Q: How does a binder grip a helical surface where exposed nonpolar side chains sit among acids and a cluster of arginines? The target is a DUF3263 domain-containing protein, and the binder is a 91-residue minibinder.

Target: MPDMESQQRDGGAQQGGLSERQRAVLALERRSWPAPGAKERAIREQLGMVPVRYYQLLNALIDDPRALAHDPVTVNRLRRIRESRRTER

Starting binder: SIEEVIEILKEIEKIVQDPIYILEAVSEYLDIKLDELEEKLEPYIGAEEAAEEVSKIRKKANKILTKPLTKFDKLLRILERLRRRMERIAA

Computed backbone of the complex, before any changes:
Amino acid sequence: MPDMESQQRDGGAQQGGLSERQRAVLALERRSWPAPGAKERAIREQLGMVPVRYYQLLNALIDDPRALAHDPVTVNRLRRIRESRRTER
Amino acid sequence: SIEEVIEILKEIEKIVQDPIYILEAVSEYLDIKLDELEEKLEPYIGAEEAAEEVSKIRKKANKILTKPLTKFDKLLRILERLRRRMERIAA
């Protein structure tokens, strides 16, 4: 049975329909970050991403139902934070 | 067909959603760097003046970012309403 959604994803191994990069982004968000410099270094060095691209991918990812299914605690927390920012706009 | 209309609307929604994600990413990362700037300014100009200078930059940046975000949000809502109407017709 073909998995049509997995055929349209970038990256390597898929799990729950998410790419390896998508899972790594959620894992990085799951961690506590005592200093913003430490998170930025992890984004650049561990994920190999420019930070603005990381946040762009993250914002799209937390709207993805597959991300919610994969890590509902993290995704729900991030959605609440984003909603708070959007309300201040 | 109505299915083709719905698919085109979904595509247009993705096109409009992309600049929203980009602008929000810029806003989020800029906020982080401005917090860092404030911290780094403190030893040179003191905490009060550092906060004042960064506040001026933040206010101007927020003004620049809010208008296009609001306009893209409005456009996205128009598209979503039309798509939902087409989906109800197709049901």

A: It has to match both shape and charge, here mostly through helix 1. All structures and binding outcomes are computed, with none measured. Each design is compared with the parent, meaning the best design so far.

Q: Binder A25, in helix 1, rests against target V52, Y55 and Q56. Does A25L bind better or worse?

A: Far worse, as predicted. The model finds no reliable binding position, probably because leucine is too bulky for alanine's space.

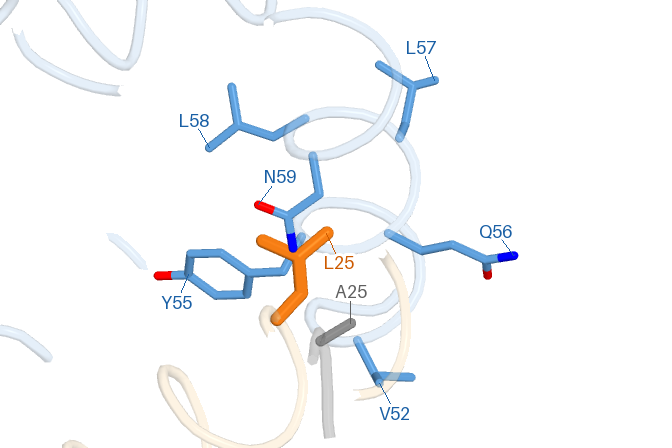
A25L is overlaid on the parent's pose, with the old side chain gray, the new one orange, and target residues including V52, Y55 and Q56 blue. Here and below, any dashes link polar atoms that lie close in one sampled model; some don't hold up in repeat predictions, and the text doesn't count them.

Q: Binder Y29, one turn along, hydrogen-bonds to target E40 and R44 and contacts P51 and Y55. Can Y29K out-bind the parent?

A: No, it is predicted to fall far short, with uncertain docking. Charged lysine likely replaces the ring's nonpolar contacts poorly.

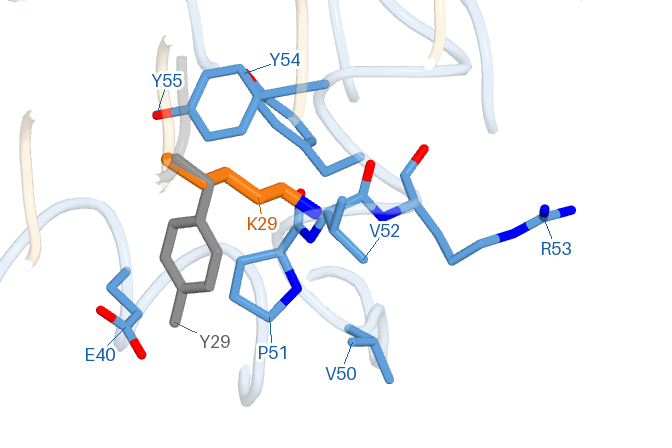
Y29K is overlaid near target E40, P51 and Y55.

Q: Binder T66, in helix 2, grazes target R89. Does T66W weaken binding?

A: Not weaker, just about equivalent in the prediction. Tryptophan lies against that arginine but apparently adds little, and the parent stays.

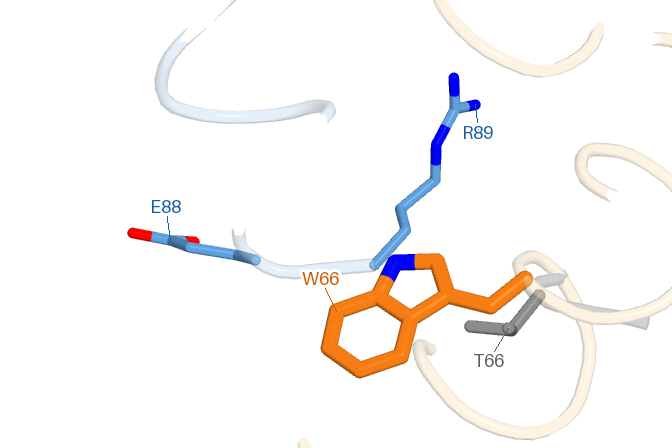
T66W appears beside target E88 and R89.

Q: Binder Y21, in helix 1, contacts target N59 and A60 and hydrogen-bonds to D63. Good or bad for binding: Y21L?

A: Very bad, by prediction, and no dependable complex emerges. Leucine lacks both the ring and the hydroxyl, either of which may matter.

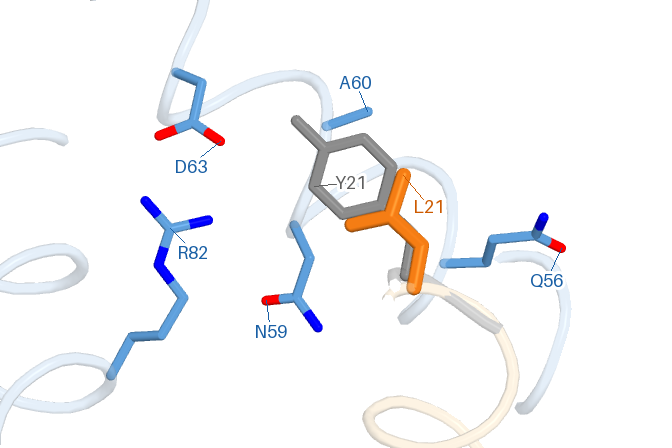
Y21L is shown with target N59, A60 and D63.

Q: In helix 1, binder D18 has no steady partner, E24 forms salt bridges with target R86 and R89, and E28 pairs with target R85 and hydrogen-bonds to N59. Is D18K/E24V/E28A better or worse?

A: Much worse; predicted binding drops and placement is uncertain. Removing acids opposite arginines is a plausible cause, though no edit is isolated.

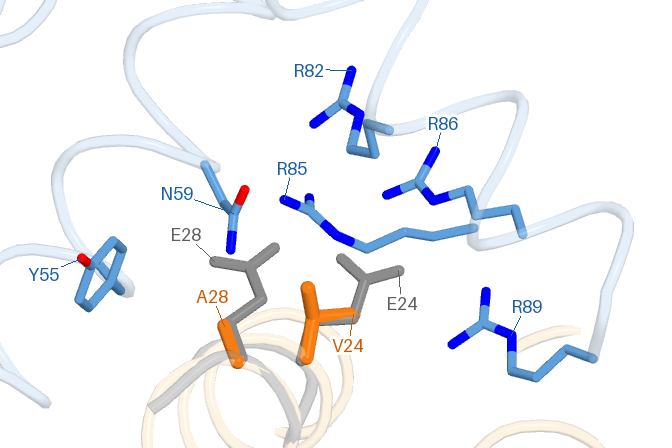
E24V/E28A is overlaid near target R85, R86 and R89.

Q: Binder K33, in helix 1, forms a salt bridge with target E40. Can K33H beat the parent?

A: No, it falls short in the prediction, without a settled position. Histidine, shorter and mostly neutral, probably cannot keep that bridge.

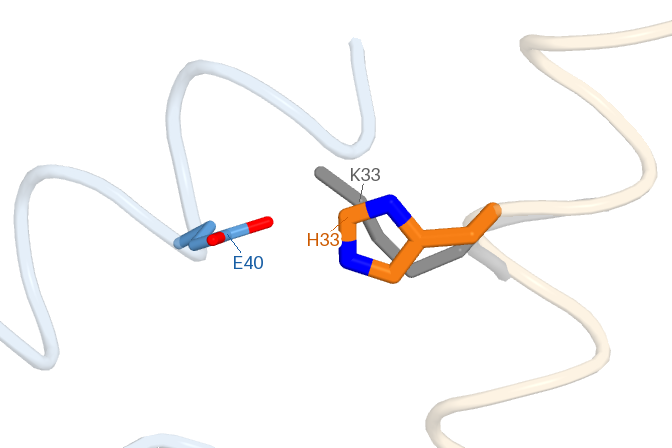
K33H appears with target E40.

Q: Y21R/A25G/I32K changes the tyrosine at target D63, the alanine at target V52, and a helix 1 isoleucine against target Y55. Is it weaker?

A: Yes, it is predicted to be weaker, and its docking is unclear. Lost nonpolar contact at any of these positions could contribute.

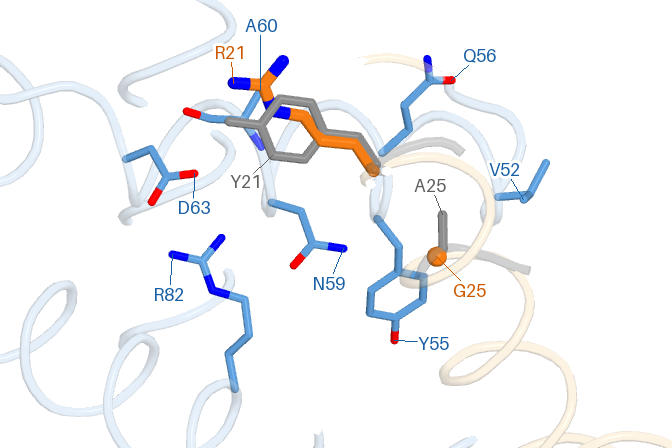
Y21R/A25G is overlaid near target V52, Y55, N59 and D63.

Q: Binder I22, in helix 1, meets target Q56, while binder Y29 and I32 share target Y55. Good or bad: I22S/Y29N/I32L?

A: Very bad for computed binding, with no trustworthy arrangement. Small polar side chains may leave the nonpolar patch uncovered, but the edits' effects cannot be separated.

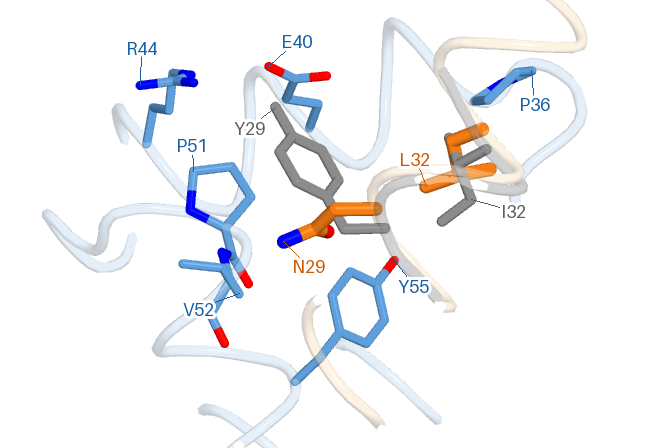
Y29N/I32L is overlaid near target E40, P51 and Y55.

Q: Binder S27, in helix 1, makes no consistent target contact. Does S27Q bind better or worse?

A: Better; predicted binding improves, and this becomes the parent. Glutamine brushes target R89. Its longer reach may help, though so light a contact hardly explains the gain.

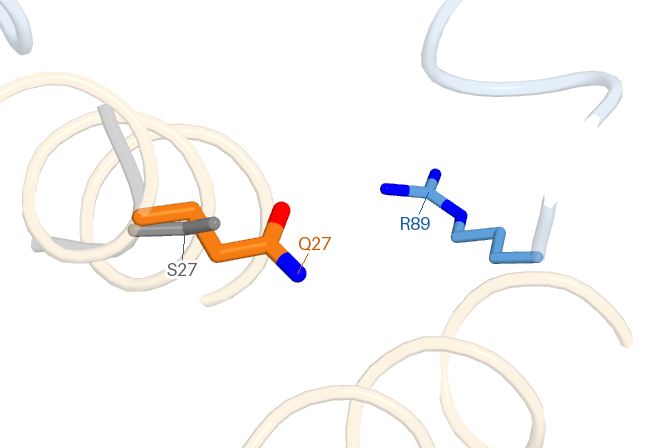
S27Q is shown beside target R89.

Q: Binder A25 now rests on target Y55 and Q56, binder E28 pairs with target R85, and I64 in binder helix 2 has no steady partner. Can A25G/E28F/I64V out-bind this parent?

A: No, the prediction is roughly a tie, so the parent stays. Glycine touches the target only lightly, phenylalanine lies against target Y55 and R85, and binder E24 and the Y21 backbone gain hydrogen bonds to target N59. These gains may offset the lost salt bridge.

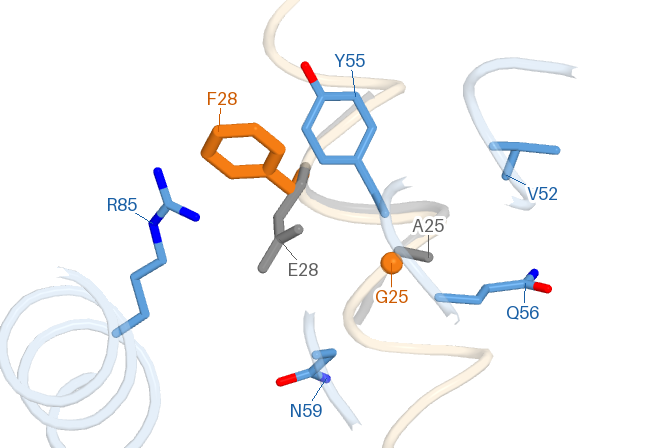
A25G/E28F appears with target Y55, Q56 and R85.

Q: Y21S/A25L/D73A alters the tyrosine at target D63, the alanine at target Y55, and a helix 2 salt bridge to target R89. Does it weaken binding?

A: Yes, predicted binding is far weaker, with placement unresolved. A25L alone is already damaging, so crowding may combine with lost polar contacts.

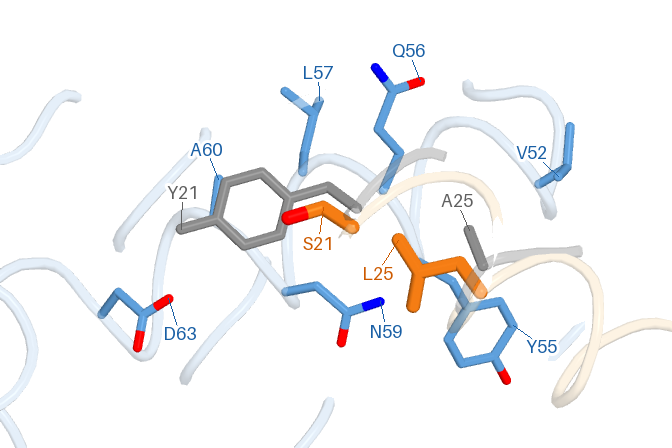
Y21S/A25L is overlaid near target Y55, Q56 and D63.

Q: Binder V26, in helix 1, just reaches target V52. Good or bad: V26A?

A: Bad, according to the model. Alanine keeps a similarly faint touch, so the contacts do not explain the drop.

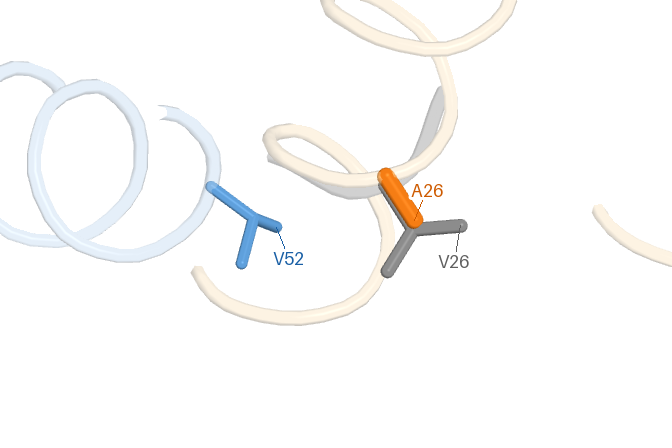
V26A is shown with target V52.

Q: Binder I22 contacts target Q56, and binder T66 now leans on target R89. Binder Y29 covers target P51 and Y55 while hydrogen-bonding to E40 and R44. Is I22F/Y29V/T66N better or worse?

A: Better in predicted binding, and all three edits carry forward. Phenylalanine spans target V52 and Q56, valine fits against target P51, V52 and Y55, and asparagine stays against target R89. The binder's Y21 backbone gains a hydrogen bond to target N59. Nonpolar contact around target V52 may outweigh the lost hydrogen bonds, but no single edit can take credit.

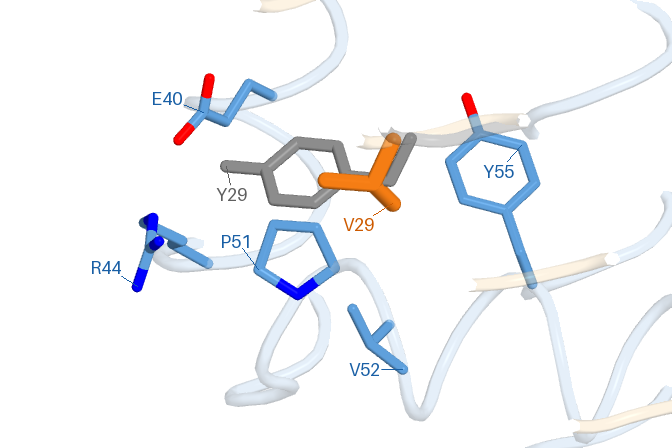
Y29V appears with target E40, R44, P51, V52 and Y55.

Q: Binder I20, in helix 1, skims target R86 and R89. In binder helix 2, T70 grazes the latter arginine and D73 pairs with it. Can I20Q/T70D/D73Q beat the new parent?

A: No, it is expected to fall far short, and docking is unreliable. Perhaps an acid at binder position 70 cannot replace the lost bridge, though any of the edits could be responsible.

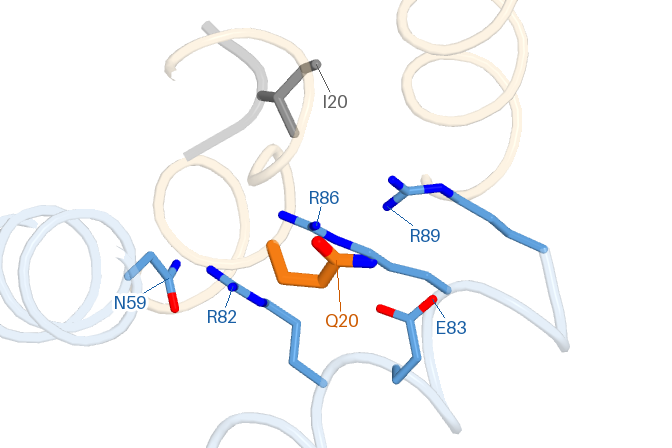
I20Q is overlaid near target R82, R86 and R89.

Q: Binder Y21 holds target N59, A60 and D63, binder E28 meets target Y55 and R85, and E80 in binder helix 2 lacks a steady contact. Is Y21S/E28Q/E80K weaker?

A: Yes, far weaker by prediction. Serine only brushes target Q56, glutamine keeps target Y55 but trades its salt bridge for a hydrogen bond to target N59, and lysine finds no partner. Binder F22 loses target Q56, while binder E39 gains target P36. Losing the tyrosine likely contributes, given Y21L.

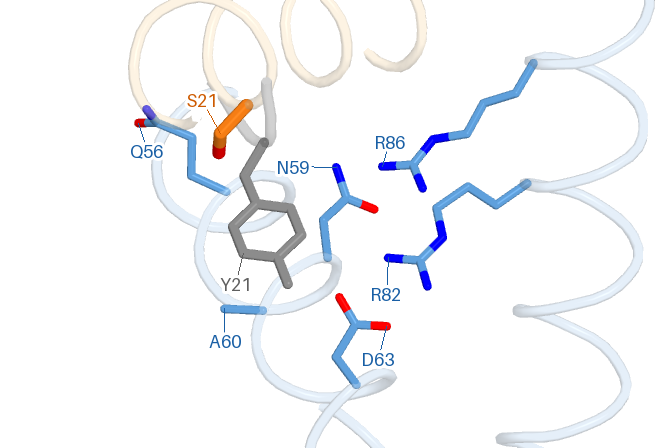
Y21S is shown with target Q56, N59, A60 and D63.

Q: In helix 1, binder Q17 grazes target R86, while binder Y21 and K33 engage target D63 and E40. Good or bad: Q17A/Y21I/K33L?

A: Very bad for modelled binding, with no credible placement. Both partners for those target acids disappear, a likely cause given the single edits at these positions.

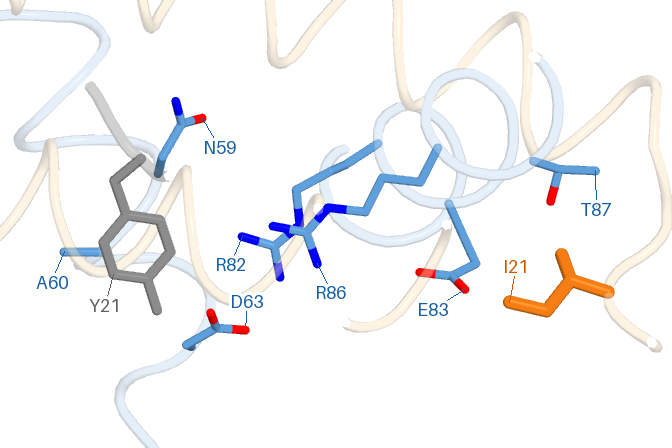
Y21I is overlaid near target N59, A60 and D63.

Q: Binder E24 bridges target R86 and R89. Does E24D bind better or worse?

A: Far worse; predicted binding drops and the complex is uncertain. Aspartate keeps the charge but is one carbon shorter, which suggests that reach matters.

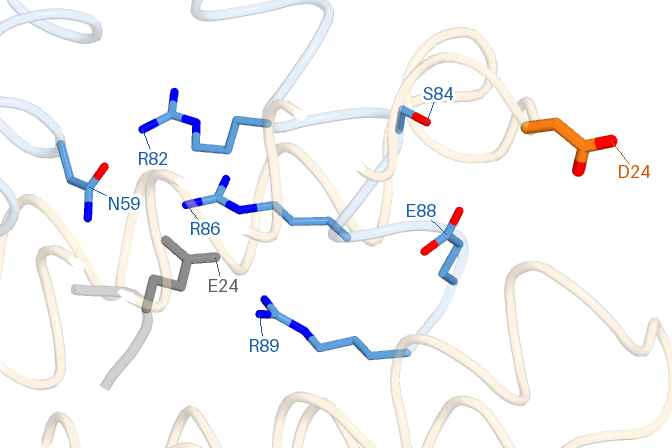
E24D is overlaid near target R86 and R89.

Q: Which design is best overall?

A: The one carrying I22F/S27Q/Y29V/T66N. It has a confidently modelled interface and far better predicted binding than the start.

Final binder: SIEEVIEILKEIEKIVQDPIYFLEAVQEVLDIKLDELEEKLEPYIGAEEAAEEVSKIRKKANKILNKPLTKFDKLLRILERLRRRMERIAA

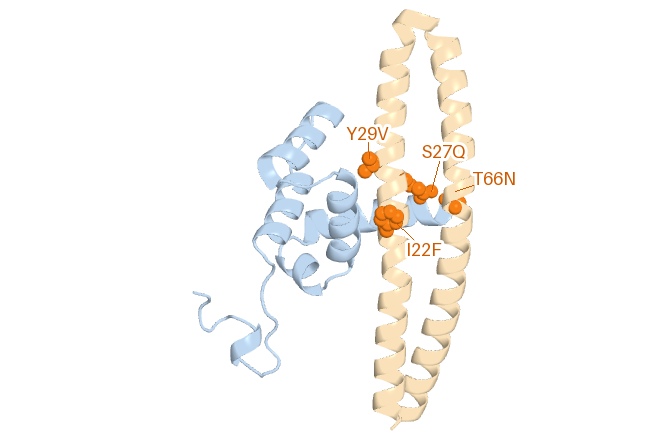
The final complex shows the target in pale blue and the binder in pale orange, with side chains changed from the start as orange spheres.

Q: What does this target want from a binder?

A: The predictions favor tyrosine at binder position 21, against target N59, A60 and D63. Over target V52, Y55 and Q56, they favor a small residue at 25 surrounded by nonpolar side chains, here binder F22, V29 and I32. Complementary charges flank this patch: binder E24 reaches target R86 and R89, binder K33 meets target E40, and binder D73 pairs with target R89, though D73 is never changed alone. Binder position 28 can take glutamate or, in one combination, phenylalanine. Binder V26 and Q27 are favored for less evident reasons.

The predictions argue against replacing the tyrosine at 21, shortening the acid at 24, adding bulk at 25, putting lysine at 29, or giving up the positive charge at 33.